User: How can a minibinder cover an exposed, greasy strip of helix while suiting the charged residues along its edges? The target is the protein GrpE.

Target: MPDKKDKNNNPEQLLPEEFVLSSDEYKALKEKADLADQHFDKFIRLQADVENMRKRSLKEKENFVKFASMGLINEFINILDEFELAKESAEKKHDAKLLFEGVNMITKHLQDILKNQGLTVISQTGVAFDHDRHEAVETAVLDDCDENTVVEVLRKGYSLNGRVIRPAMVKVSRKPLAA

Starting binder: DDDEEFEKEIEKLIKALRQFAEAIGAYLDGDDDDGVVEELFRAAQRLLKLLRKFLAQLRAQRAWRRAQRRR

Model: The starting design lays two helices along that strip, facing the target's F76, F83, I106 and I113 with mostly nonpolar side chains. Nothing here is measured in a lab; structures and effects alike are computer predictions. Each mutant alters the binder and is compared with the baseline, the best design so far.

User: What does I10→P/L50→F do?

Model: I10 touches target I113, and L50 rests against target L72, E75, F76 and I79. Predicted affinity falls sharply, leaving no reliable pose. Proline may break the first helix and phenylalanine may crowd the second, but their effects are inseparable here.

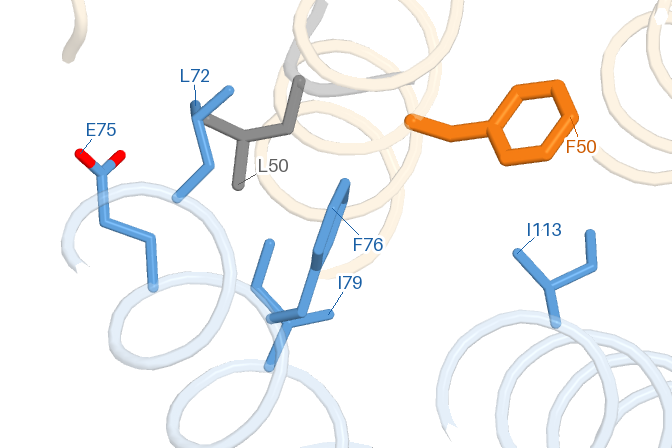
L50→F is overlaid on the earlier pose near target L72, F76 and I79, with the old side chain gray, the new orange and the target blue. Each close-up shows one of several predicted models, with close polar atoms joined by dashes; some don't hold up in repeat predictions, and the text doesn't count them.

User: And L40→H?

Model: L40, in the second helix, meets target F83, A86 and V103. The modelled interaction gets weaker, and the placement becomes uncertain. Polar histidine probably suits this oily patch poorly.

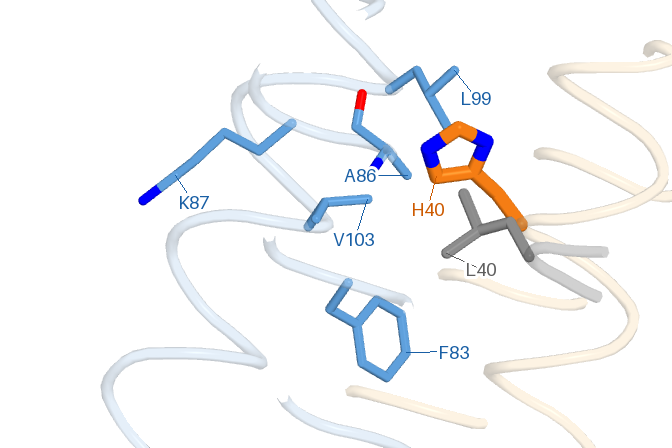
L40→H appears beside target F83, A86 and V103.

User: What about E9→F/F54→M?

Model: E9 hydrogen-bonds to target H109, while F54 lies against target L72, F76 and Q117. This mutant is less likely to bind, by the model. With no dependable structure, losing either the hydrogen bond or the ring packing remains a possible cause.

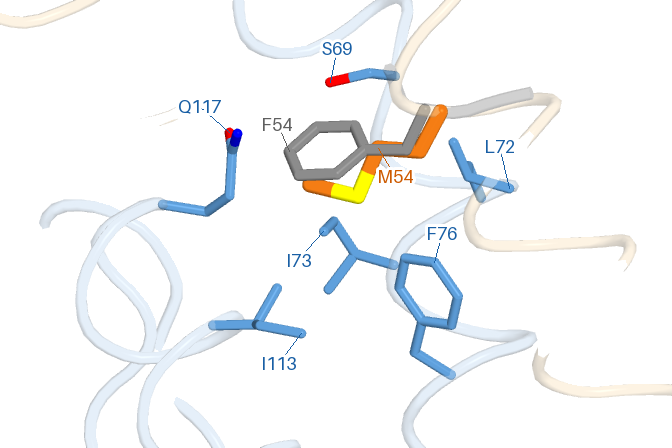
F54→M is shown with target L72, F76 and Q117.

User: How does L51→V fare?

Model: L51, on the second helix, touches target F76. Predicted affinity falls. The new contacts are unclear, but valine is shorter and less comfortable in helices, so it may cover that ring poorly.

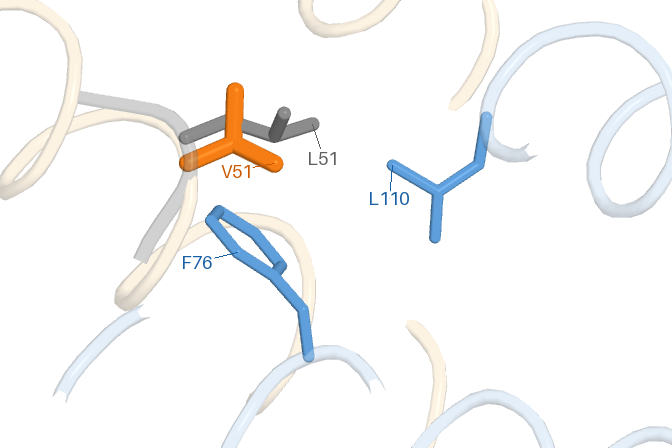
L51→V sits near target F76 and L110.

User: What happens with L13→K/R46→K?

Model: L13 nestles among target I106, H109, L110 and I113, and R46 forms a salt bridge with target E82. The pair is predicted to be harmful and yields no trustworthy pose. Burying a charge at 13 is a plausible cause, though neither mutation is isolated.

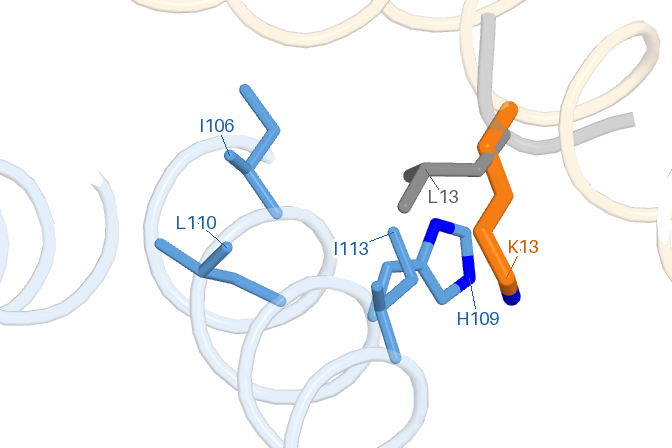
L13→K is drawn among target I106, H109, L110 and I113.

User: And A43→F?

Model: A43 faces target F83 from the second helix. The modelled interaction weakens, with no settled arrangement. Perhaps the rigid ring cannot fit where alanine does.

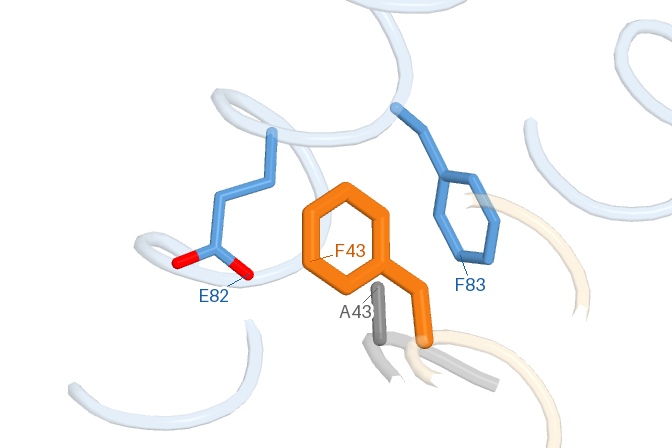
A43→F appears with target E82 and F83.

User: What about L51→Q/K53→Q?

Model: L51 contacts target F76, and K53 contacts target L72. By the model, binding becomes far less likely. The pose is uncertain; a polar amide beside F76 may be costly, although the change at 53 could contribute.

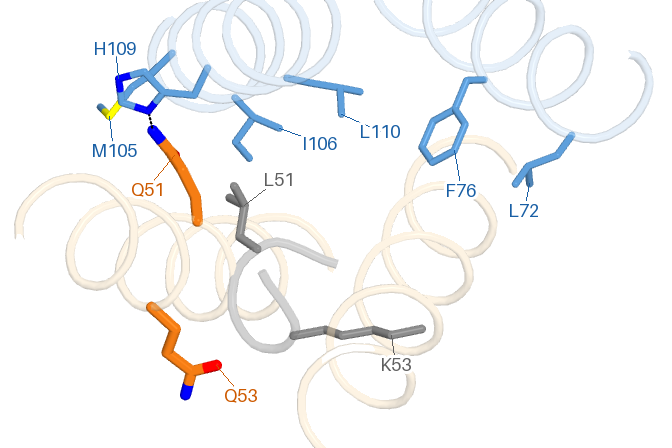
L51→Q/K53→Q is shown with target residues including L72 and F76.

User: And E9→D/L51→Q?

Model: The original residues contact target H109 and F76, respectively. Predicted affinity drops steeply, without a credible pose. Both mutants containing Q51 fare badly, which suggests a need for nonpolar packing there without proving it.

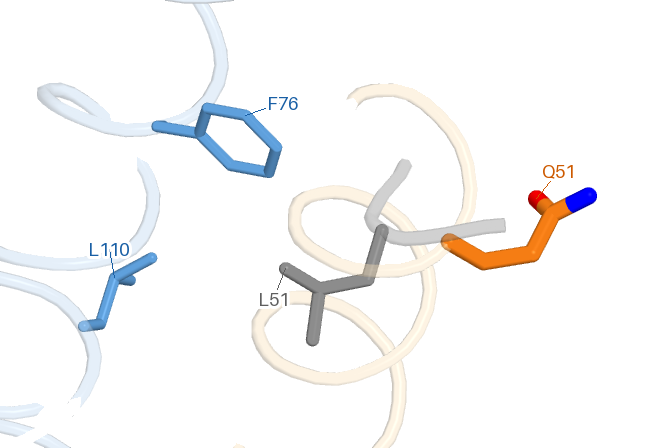
L51→Q is superimposed on the earlier pose beside target F76 and L110.

User: What does L50→V/L51→M do?

Model: Both leucines touch target F76, with L50 also reaching target L72, E75 and I79. The modelled interaction gets much weaker, so the starting design remains the baseline. The new contacts are unresolved, but both replacements are nonpolar, suggesting that shape matters as well as greasiness.

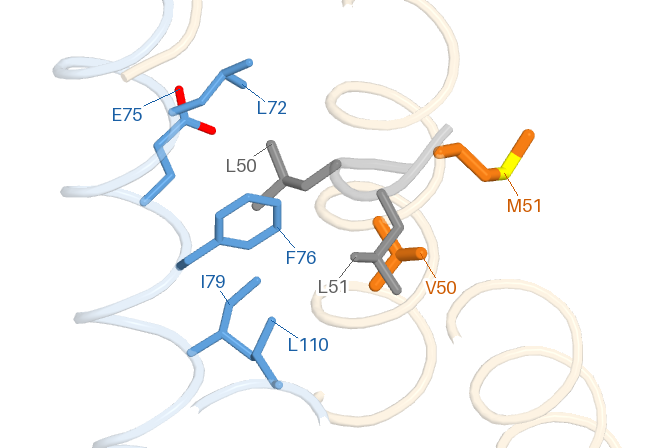
L50→V/L51→M is laid onto the earlier pose near target L72, F76 and I79.

User: How about E9→K/E39→K?

Model: E9 has its hydrogen bond to target H109, while E39, in the second helix, has no consistent partner. Predicted affinity rises greatly, and this becomes the baseline. K9 only grazes target I113 and N116, K39 makes no lasting contact, and binder K53 leaves target L72. These contacts do not explain the gain. Swapping two acids for bases may improve the overall electrostatics, but neither mutation can be credited alone.

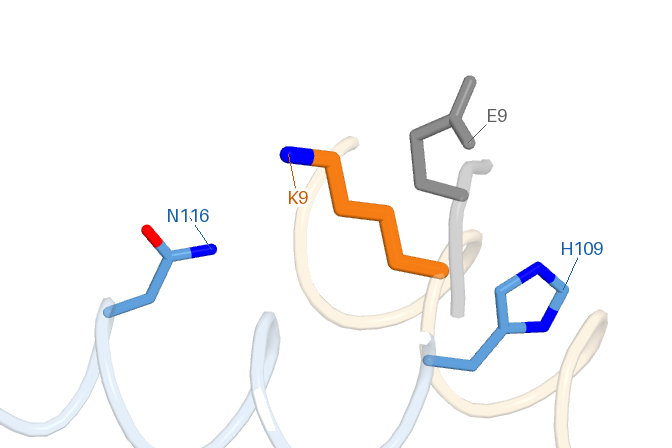
E9→K is pictured with target H109 and N116.

User: And V36→L?

Model: V36, early in the second helix, touches target S89. The mutation is predicted to be helpful and joins both lysines in the baseline. L36 reaches target A86, S89, A90, K93 and L99, although binder L40 loses target F83. The longer side chain probably fills a hollow that valine leaves open.

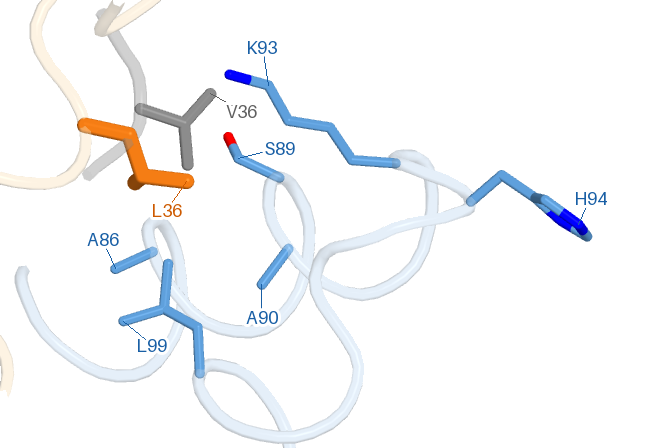
V36→L is shown among target A86, S89, A90, K93 and L99.

User: What about A16→E?

Model: A16, in the first helix, just brushes target M105. Predicted affinity is essentially unchanged, and the baseline stays. E16 hydrogen-bonds to target H109, while binder W64 loses target L58. The new bond may only repay the cost of shedding water.

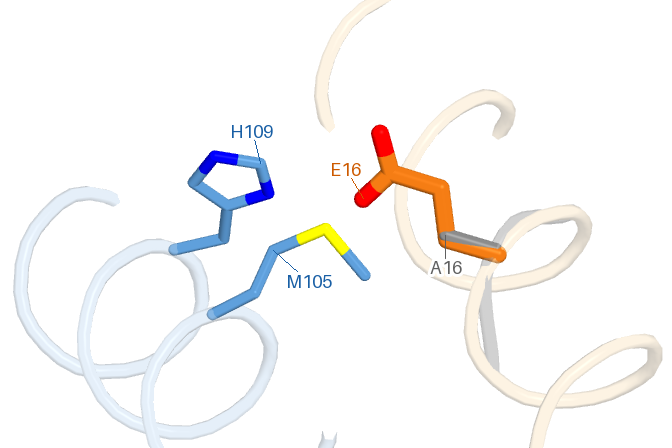
A16→E appears beside target M105 and H109.

User: How does L13→N fare?

Model: L13 lies against target I106, H109, L110 and I113. The model makes this mutant less likely to bind. N13 keeps only H109, adding a hydrogen bond to it. Elsewhere, binder L40 and F54 gain target F83 and I113, respectively, and binder F6 loses target Q117. The gains apparently cannot replace leucine's nonpolar packing.

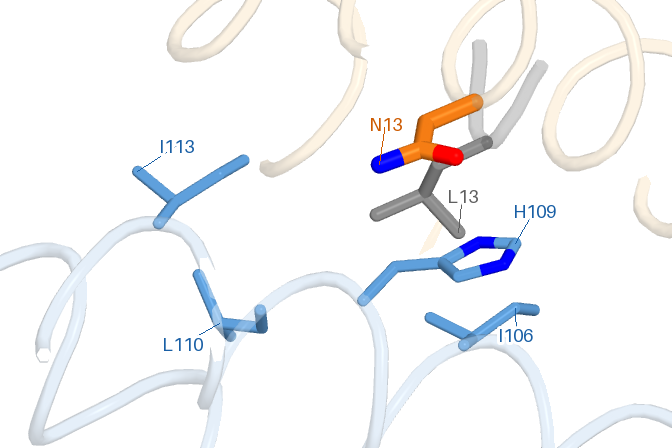
L13→N is drawn with target I106, H109, L110 and I113.

User: And D33→Y/A43→M?

Model: D33, in the binder's loop, makes a backbone hydrogen bond to target K93, and A43 touches target F83. The pair is predicted to be harmless but no real help, so it is not kept. Y33 lies against target K93, D95 and A96, hydrogen-bonding to D95's backbone. M43 meets target E82, F83 and A86, while binder W64 loses target L58. Flexible methionine may fit where phenylalanine does not, though the two mutations could also offset each other.

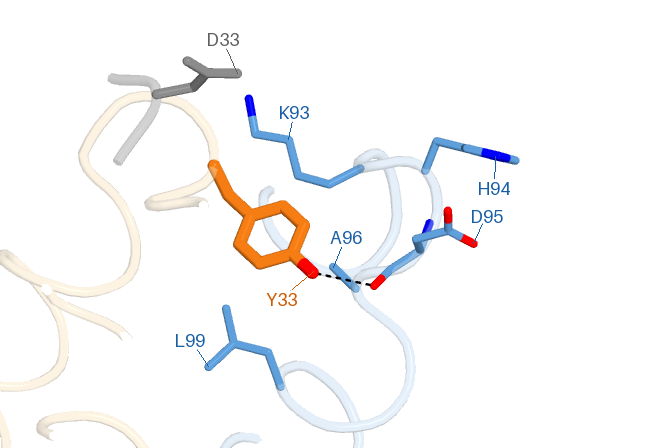
D33→Y sits near target K93, D95 and A96.

User: What does L36→Q do?

Model: L36 contacts target A86, S89, A90, K93 and L99. Predicted affinity falls a long way. Q36 holds no stable contact, although binder L40 regains target F83. Glutamine probably prefers water to this largely nonpolar hollow.

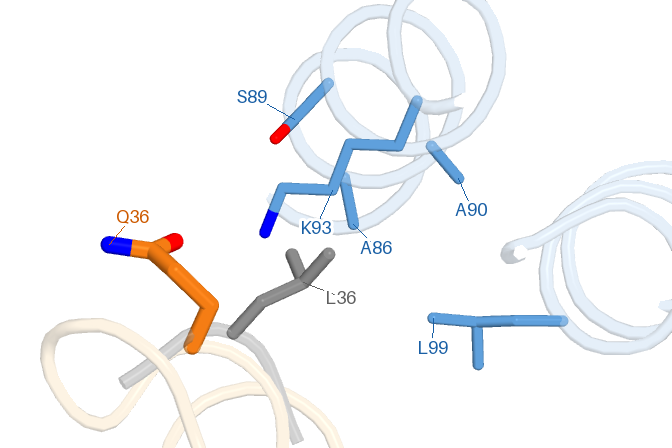
L36→Q is shown with target A86, S89, A90, K93 and L99.

User: And I10→L/L36→F?

Model: I10 touches target I113, and L36 occupies that same hollow. The modelled interaction gets weaker. L10 retains I113, but F36 misses target L99 and binder L40 loses target A86. The ring may fit awkwardly, though a cost at position 10 cannot be excluded.

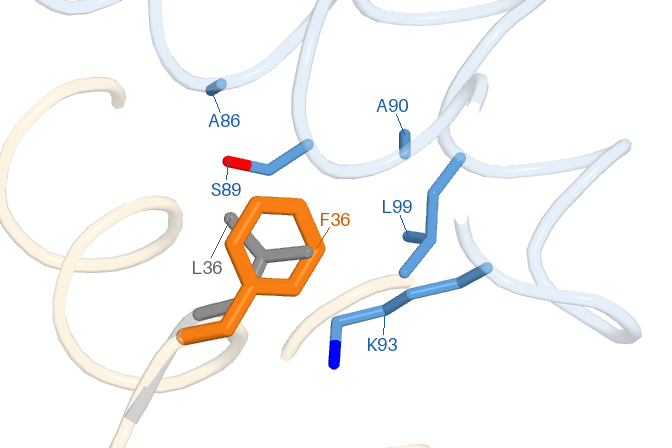
L36→F appears among target A86, S89, A90, K93 and L99.

User: Which design comes out best overall?

Model: The one carrying E9→K/V36→L/E39→K. Its predicted affinity is far above the starting design's, and its interface is modelled with confidence.

Final binder: DDDEEFEKKIEKLIKALRQFAEAIGAYLDGDDDDGLVEKLFRAAQRLLKLLRKFLAQLRAQRAWRRAQRRR

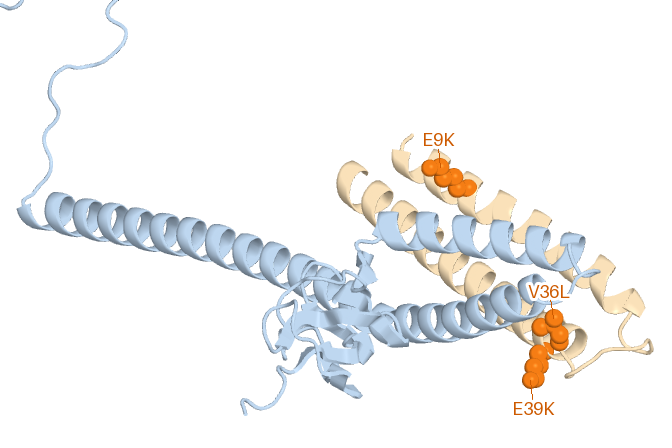
The whole complex shows the target in pale blue and the binder in pale orange, with E9→K/V36→L/E39→K as orange spheres.

User: So what does this target want from a binder?

Model: The predictions favor a continuous, closely fitted nonpolar face. On the binder's first helix, L13 covers target I106, L110 and I113. On the second, L36 fills the hollow by target A90 and L99, L40 meets target V103, and L50, L51 and F54 surround target F76. Binder F6, L17, F20 and L47 also pack in the model, though no mutant tests them, and R46 pairs with target E82.

Leucine is the favored residue among those tried at 36, and lysines at 9 and 39 are favored as a pair. The predictions argue against polar side chains at binder positions 13, 36 and 40, valine at 51 and phenylalanine at 43. Paired mutations also cast doubt on glutamine at 51 and proline within a helix. Extra contacts around the rim bring no clear predicted gain, so the fit of the nonpolar face deserves attention first.